# Antibody substitutions at the surface of NapD

NapD is a small bacterial chaperone, here from Pseudomonadota, that assists the maturation of periplasmic nitrate reductase. The site in question lies mostly on its beta strands, with helices and loops around the rim.

The target sequence, which may be one domain of the protein: MNIASLVVRAKPEDFAVVHDFLKQVPGVEVQGESLETGRIVVTVEDGEGWSVTDSILKVNLGPRVQGVTLAYEYTDEGLENLEA

The binder is an antibody Fv, and its heavy and light chains start as: VH: QVQLVESGGGVVRPGRSLRLSCAASGFTFSSYNMNWVRQAPGKGLEWVAYISDDSSRIYYRDSVKGRFTISRDDSKNTLYLQMNSLRTEDTAVYYCARKGAVEIGPWTFHAGLDVWGLGTTVTVSS VL: DIVMTQSPLSLSVTPGEPASISCRSSQSLLFFDDIYLLDWYLQKPGHSPQLLIYLASNRDSGVPDRFSGSGSGTEYTLKISRVEAEDVGVYYCMQSIRVPHTFGQGTKLEIK

In silico complex, binder last:
Amino acid sequence: MNIASLVVRAKPEDFAVVHDFLKQVPGVEVQGESLETGRIVVTVEDGEGWSVTDSILKVNLGPRVQGVTLAYEYTDEGLENLEA
Amino acid sequence: QVQLVESGGGVVRPGRSLRLSCAASGFTFSSYNMNWVRQAPGKGLEWVAYISDDSSRIYYRDSVKGRFTISRDDSKNTLYLQMNSLRTEDTAVYYCARKGAVEIGPWTFHAGLDVWGLGTTVTVSS
Amino acid sequence: DIVMTQSPLSLSVTPGEPASISCRSSQSLLFFDDIYLLDWYLQKPGHSPQLLIYLASNRDSGVPDRFSGSGSGTEYTLKISRVEAEDVGVYYCMQSIRVPHTFGQGTKLEIK
Repeated sequence: MNIASLVVRAKPEDFAVVHDFLKQVPGVEVQGESLETGRIVVTVEDGEGWSVTDSILKVNLGPRVQGVTLAYEYTDEGLENLEA
Repeated sequence: QVQLVESGGGVVRPGRSLRLSCAASGFTFSSYNMNWVRQAPGKGLEWVAYISDDSSRIYYRDSVKGRFTISRDDSKNTLYLQMNSLRTEDTAVYYCARKGAVEIGPWTFHAGLDVWGLGTTVTVSS
Repeated sequence: DIVMTQSPLSLSVTPGEPASISCRSSQSLLFFDDIYLLDWYLQKPGHSPQLLIYLASNRDSGVPDRFSGSGSGTEYTLKISRVEAEDVGVYYCMQSIRVPHTFGQGTKLEIK
């Protein structure tokens, strides 16, 4: 396994709090945001001592996070079964 | 004028250390994620390391992990690469590069290495 | 690691004619919606690399509109509608969706 893309929803006024939290979640990198639509888009990559699944759960539990949508997911080793 | 200027390159023997510096001017350095990219003589580009604007995220290519340390001093508008235990395969021109921030419709994305320095040459030879 | 494969590795073009460079990734670079984390760079002889295209299809500021990028998934193309002498150099694609970030091998463009 290896990486997922998430859309994190929050009120624009809460973006600073959500950004500070996201920077503390292992494997999470903020790639962009839209204040107009209340969305922050991130990648989550697994690594030594954490998994994508654990980090997604942490993002969902973040302060002021209104919701999280999995946008895309892919794996190196084919356990994600996206064949042909 | 947005500018990045590297320094600190030189000729050293294997096992020695060098510290590269990258001086930034013309933009708010503390607002940007930064990268080191290298190019061996006659070869293509190779990403080396990344540091986020607040230094909370730091990544390295595997071949330099444990030997190189990227850091930044925002009060001096300077990016650093400490290179320890240098090997002949580290011989390259080293560039610092800024990760851009771009607007597409309502979105702002971190995208593109939009500013590059002139490079500083590191030669590791016995 | 994501392997980026460029084709062709070398290209000789008559001035005023089009050129096309392809880049294939070993896995999808789709990040979000129709956003792909794929950039194109030009390194002119004796110079540092410069950004041409970001997010697969967006020209950087100051890049002439004869340059265009397209593609999706694992296949990307840089096109130059009419090649000029100043376009000579080595073109690189780069993915930034996964660590380590990786470049293609480069495509050298020359004027014939």

Residues are numbered sequentially along each chain, not by an antibody convention. All structures and binding effects here are inferred by computation rather than observed.

In the starting model, the heavy chain's third binding loop, CDR-H3, runs along target residues Q31 to S34, while CDR-H2 meets the area around target K23. On the light chain, CDR-L1 lies across the strands and CDR-L3 reaches the target's N-terminus and E45. Each mutant is compared with the baseline, meaning the best design so far.

1. Is light V99->L harmful or helpful? Neither, the prediction suggests. This CDR-L3 residue hydrogen bonds to target E45 through its backbone, and leucine keeps that bond without adding a contact. A longer hydrocarbon seems to offer the acidic neighbor nothing new, so the starting design remains the baseline.

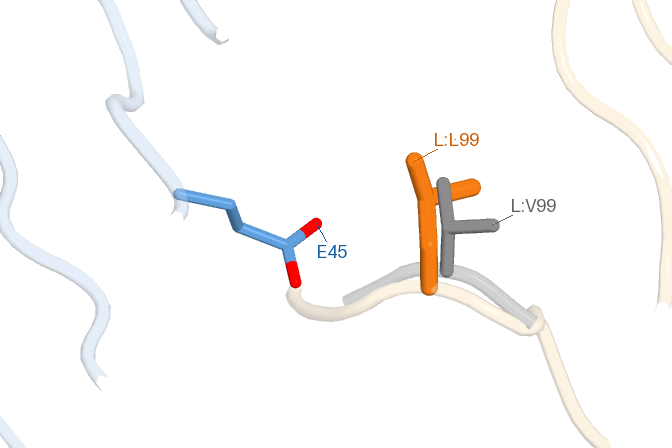
Light V99->L beside target E45, with the old side chain in gray, the new one in orange and the target in blue. Each close-up shows one of several predicted models, with close polar atoms joined by dashes; the text counts only contacts that most of the models share.

2. Does the light V99->T mutant gain or lose affinity? It is predicted to gain. Threonine keeps the backbone bond to target E45, adds a second hydrogen bond and rests against that glutamate, while light I97 picks up contact with target I3. Threonine is shaped like valine with a hydroxyl in place of one methyl, so the likely benefit is a polar partner for the carboxylate at no cost in space. This mutant becomes the baseline.

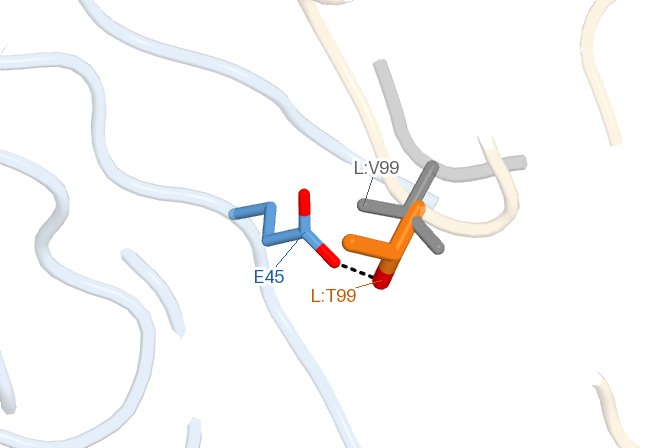
Light V99->T with target E45.

3. Is binding lower or higher after heavy F109->Y? Essentially the same, as computed. The CDR-H3 phenylalanine lies against target G32, whereas tyrosine only grazes target Q31, G32 and V41, and light I97 loses touch with target I3. The extra hydroxyl appears to be tolerated without finding a use. The baseline keeps phenylalanine.

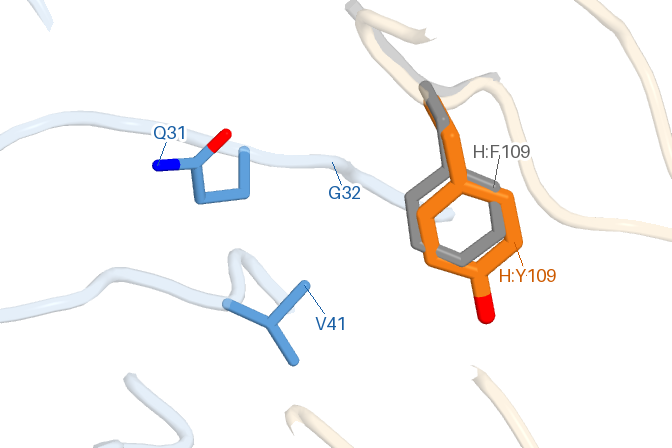
Heavy F109->Y with target Q31, G32 and V41.

4. Which binds more strongly, light F31->N or the baseline? The baseline, by a wide predicted margin. This CDR-L1 phenylalanine makes a backbone hydrogen bond to target S5 and covers a strand patch formed by target S5, Q31, V41, V42 and T43. The mutant cannot be placed reliably on NapD, so its contacts are unknown. A small polar amide is probably a poor cover for those valines, and the substitution is dropped.

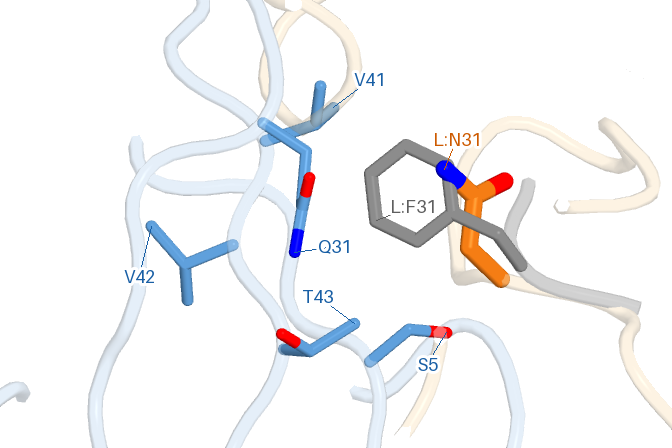
Light F31->N, overlaid on the earlier design's pose, with target S5, Q31, V41, V42 and T43.

5. Is it true that light R98->L changes how well the antibody binds? No, modelled binding is comparable. In the baseline, this CDR-L3 arginine touches target M1 and forms a salt bridge with target D76. Leucine gives up the bridge but lies against target M1 and E45. Either the charge pair contributes little or the new packing offsets its loss. Arginine stays.

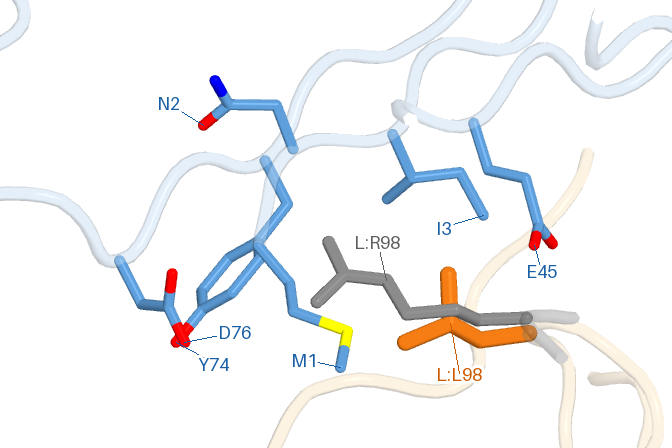
Light R98->L with nearby target residues, including M1, E45 and D76.

6. How does light Q27->Y rate as a change to binding? Most likely neutral, going by the prediction. Glutamine in this CDR-L1 position contacts target Y74 and hydrogen bonds to target D76. Tyrosine does both and also reaches target M1, as does light I2. The added contacts bring no clear benefit, perhaps because a chain terminus tends to be mobile, and the baseline is unchanged.

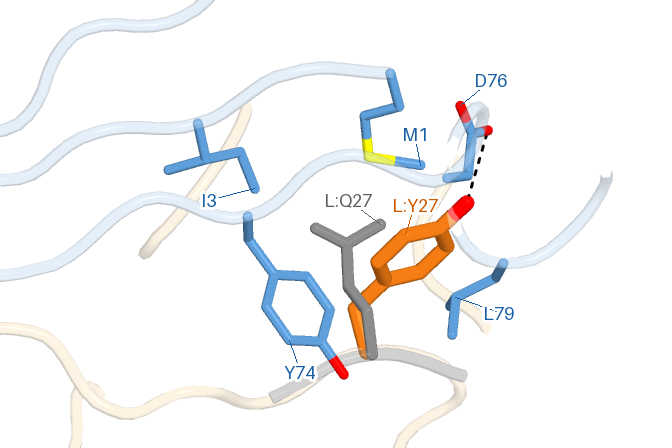
Light Q27->Y with nearby target residues, including M1, Y74 and D76.

7. Does light T99->Y help or harm? Apparently neither, in the model. Tyrosine retains the backbone bond to target E45 but trades threonine's other contacts there for a hydrogen bond and packing with target E29. Heavy Y50 meanwhile stops packing against that same E29. This looks like an even exchange of one glutamate partner for another, and threonine is kept.

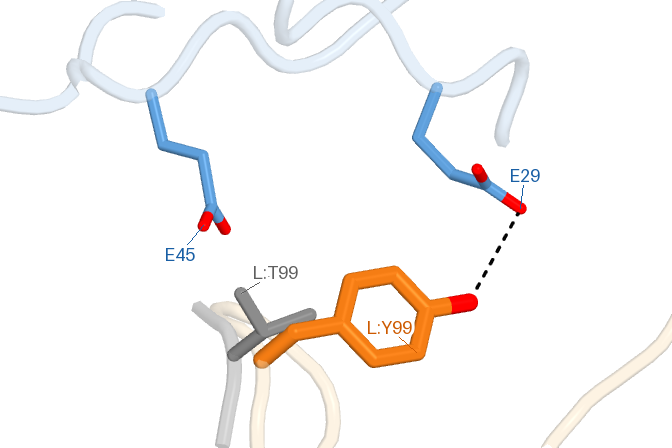
Light T99->Y with target E29 and E45.

8. Is affinity gained or lost with light F31->W? The prediction is a large loss. Tryptophan preserves the backbone bond to target S5 and still meets target Q31, V41 and T43, but no longer packs against S5 or V42. Elsewhere, heavy R57 gains contact with target E29, while heavy D53 loses its salt bridge to target K23 and light I97 leaves target I3. The double ring may be too bulky for the patch, shifting the rest of the interface. The baseline stands.

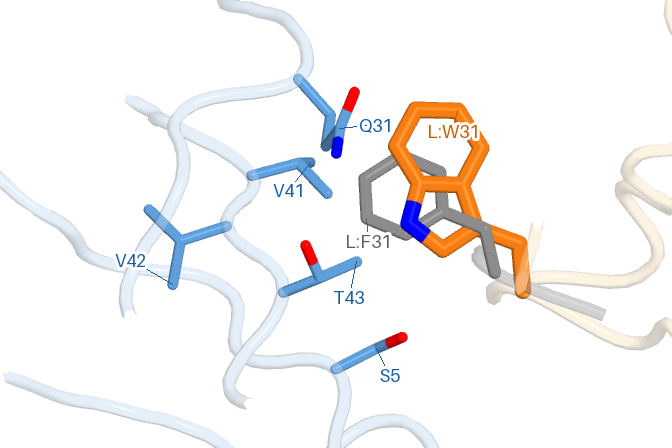
Light F31->W with target S5, Q31, V41, V42 and T43.

9. Does heavy W107->R leave binding higher or lower? Far lower, by the computed estimate. This CDR-H3 tryptophan spreads over target E33, S34, R39 and V41, and with arginine there is no trustworthy bound arrangement to inspect. Although arginine could in principle pair with target E33, it removes a broad ring and brings positive charge toward target R39. Either could account for the drop, and tryptophan stays.

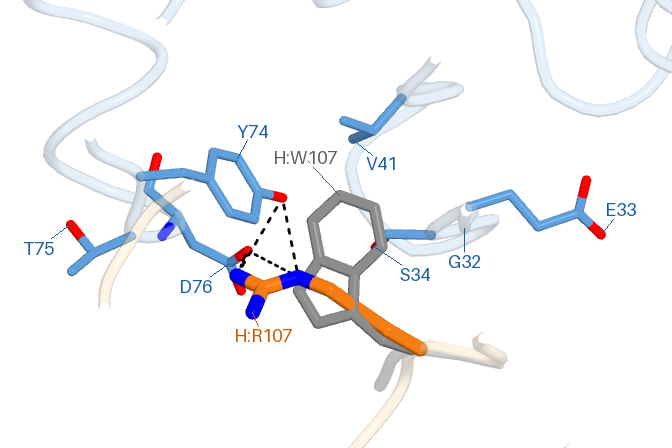
Heavy W107->R with target residues including G32, E33, S34 and V41.

10. How does light L30->F rank against the baseline? The mutant is predicted to bind more strongly. Both side chains sit against target Y72 from CDR-L1, and the only other change is that light F32 loses contact with target V7. The contacts alone do not explain the gain, though an aromatic ring may fit against the tyrosine better than leucine does. Light F30 joins light T99 in the baseline.

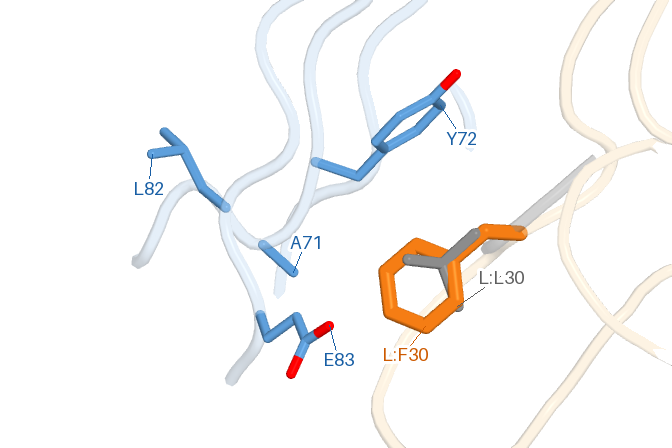
Light L30->F with target A71, Y72, L82 and E83.

11. Should we expect heavy D53->L to alter binding? No, the computed result is about the same. The CDR-H2 aspartate forms a salt bridge with target K23, while leucine finds no lasting partner. Packing also lapses between heavy D54 and target K23, heavy F109 and target G32, and light L37 and target Q31. The bridge seems dispensable, possibly because heavy D54 offers the lysine another acid. The substitution is not carried forward.

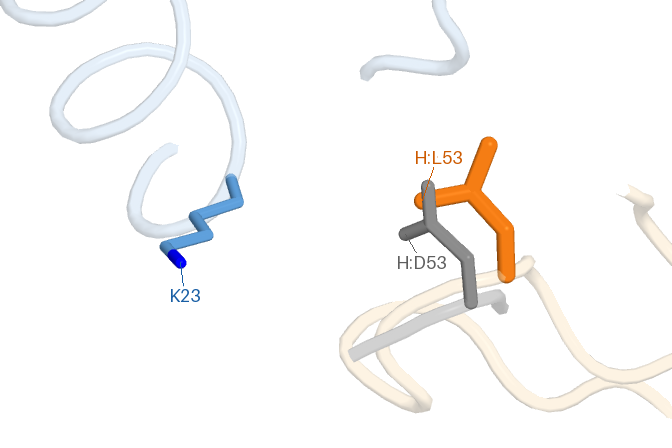
Heavy D53->L with target K23.

12. What is the verdict on heavy F109->Q? Very harmful to predicted binding. Glutamine replaces the ring's contact at target G32 with a hydrogen bond to the backbone of target Q31, and heavy H110 gains one to the backbone of target V30. However, the bridge from heavy D53 to target K23 goes, as does packing of heavy P106 on target E36 and light L37 on target Q31. Since tyrosine is tolerated here, the position probably needs a ring's bulk more than extra hydrogen bonds. Phenylalanine remains.

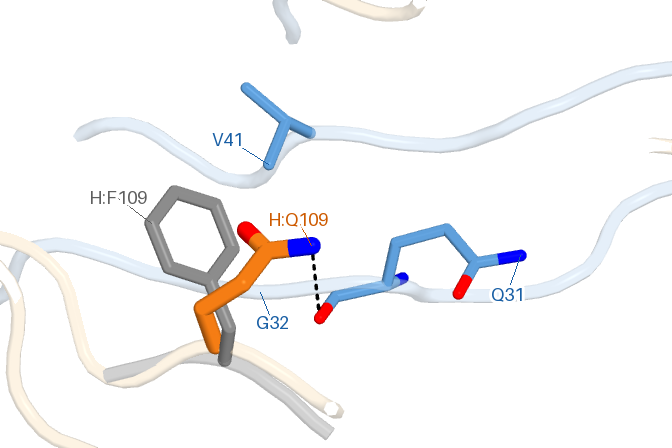
Heavy F109->Q with target Q31, G32 and V41.

13. Is light F31->L harmful or helpful? Helpful, according to the prediction. Leucine holds the backbone bond to target S5 and confines its packing to target Q31 and V41. Heavy W107 now also reaches target G32 and I40, and light S28 meets target Y72, although heavy D53 loses its salt bridge and heavy F109 leaves target G32. Taken with asparagine and tryptophan, this suggests that a moderately sized hydrophobic group covers the patch while letting nearby loops settle. Light L31 enters the baseline.

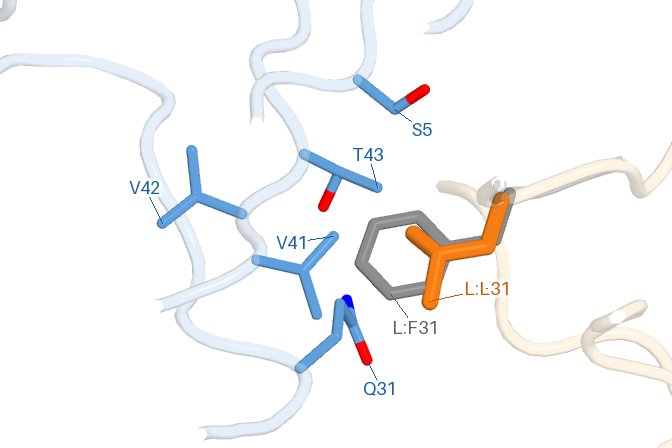
Light F31->L with target S5, Q31, V41, V42 and T43.

14. Does the heavy S56->H mutant gain or lose affinity? Neither, as modelled affinity is about level. The CDR-H2 serine rests against target K23, whereas histidine only brushes it, and heavy R57 stops packing against that lysine too. These contacts appear to count for little, and the baseline keeps serine.

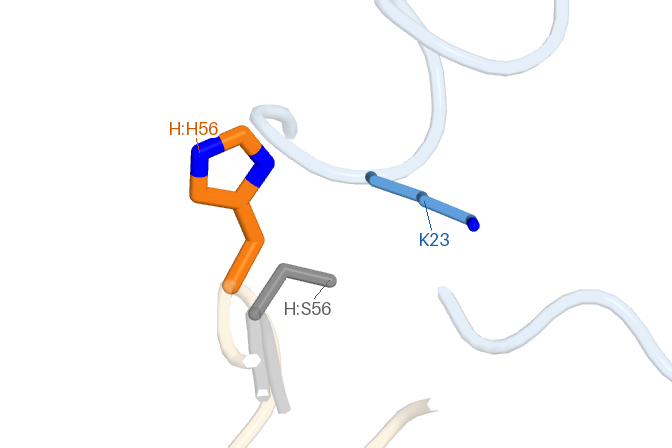
Heavy S56->H with target K23.

15. Is binding lower or higher after heavy W107->F? It is expected to be much the same. Phenylalanine keeps tryptophan's contacts with target E33, S34, R39 and V41 but gives up G32 and I40, and heavy F109 takes over at target G32. Set beside the arginine mutant, this suggests that an uncharged aromatic face matters more than its exact size. Tryptophan is retained.

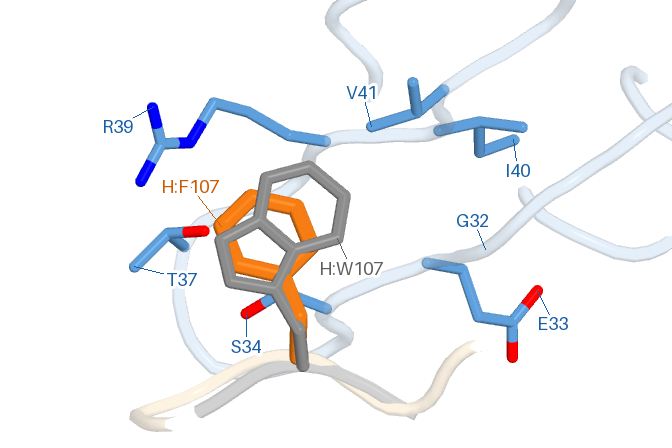
Heavy W107->F with target residues including G32, E33, S34, R39, I40 and V41.

The best design overall carries light L30->F + F31->L + V99->T with the heavy chain unchanged, and it is predicted to bind far better than the start.

Its sequences: VH: QVQLVESGGGVVRPGRSLRLSCAASGFTFSSYNMNWVRQAPGKGLEWVAYISDDSSRIYYRDSVKGRFTISRDDSKNTLYLQMNSLRTEDTAVYYCARKGAVEIGPWTFHAGLDVWGLGTTVTVSS VL: DIVMTQSPLSLSVTPGEPASISCRSSQSLFLFDDIYLLDWYLQKPGHSPQLLIYLASNRDSGVPDRFSGSGSGTEYTLKISRVEAEDVGVYYCMQSIRTPHTFGQGTKLEIK

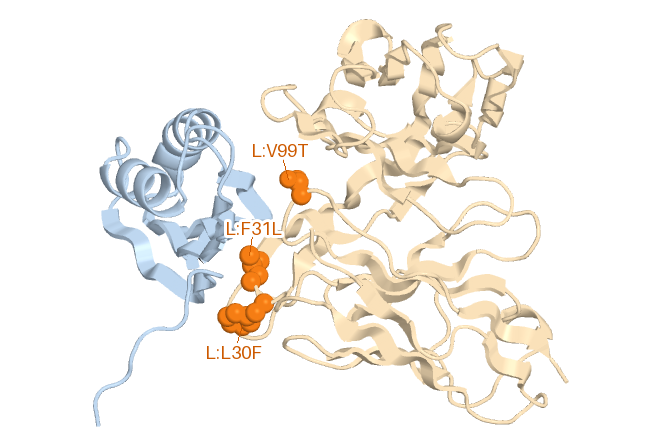
The whole final complex, with NapD in pale blue, the antibody in pale orange and the side chains that differ from the start as orange spheres.

So what does NapD want from a binder? The predictions favor well-fitted nonpolar side chains over the strands around target Q31 and V41: leucine at light 31, tryptophan or phenylalanine at heavy 107, and phenylalanine or tyrosine at heavy 109. Nearby, they favor phenylalanine at light 30 against target Y72, and a hydroxyl-bearing residue at light 99 that can reach a target glutamate. Backbone pairing of heavy T108 and H110 with target E33 and Q31 appears in both the starting and final models, as do hydrogen bonds from heavy Y50 and R57, though no mutant tests those positions.

Light 27 and 98 and heavy 53 and 56 look more forgiving, even when a salt bridge is removed. What the predictions disfavor is asparagine or an oversized tryptophan at light 31, and a charged or polar chain in place of the rings at heavy 107 and 109.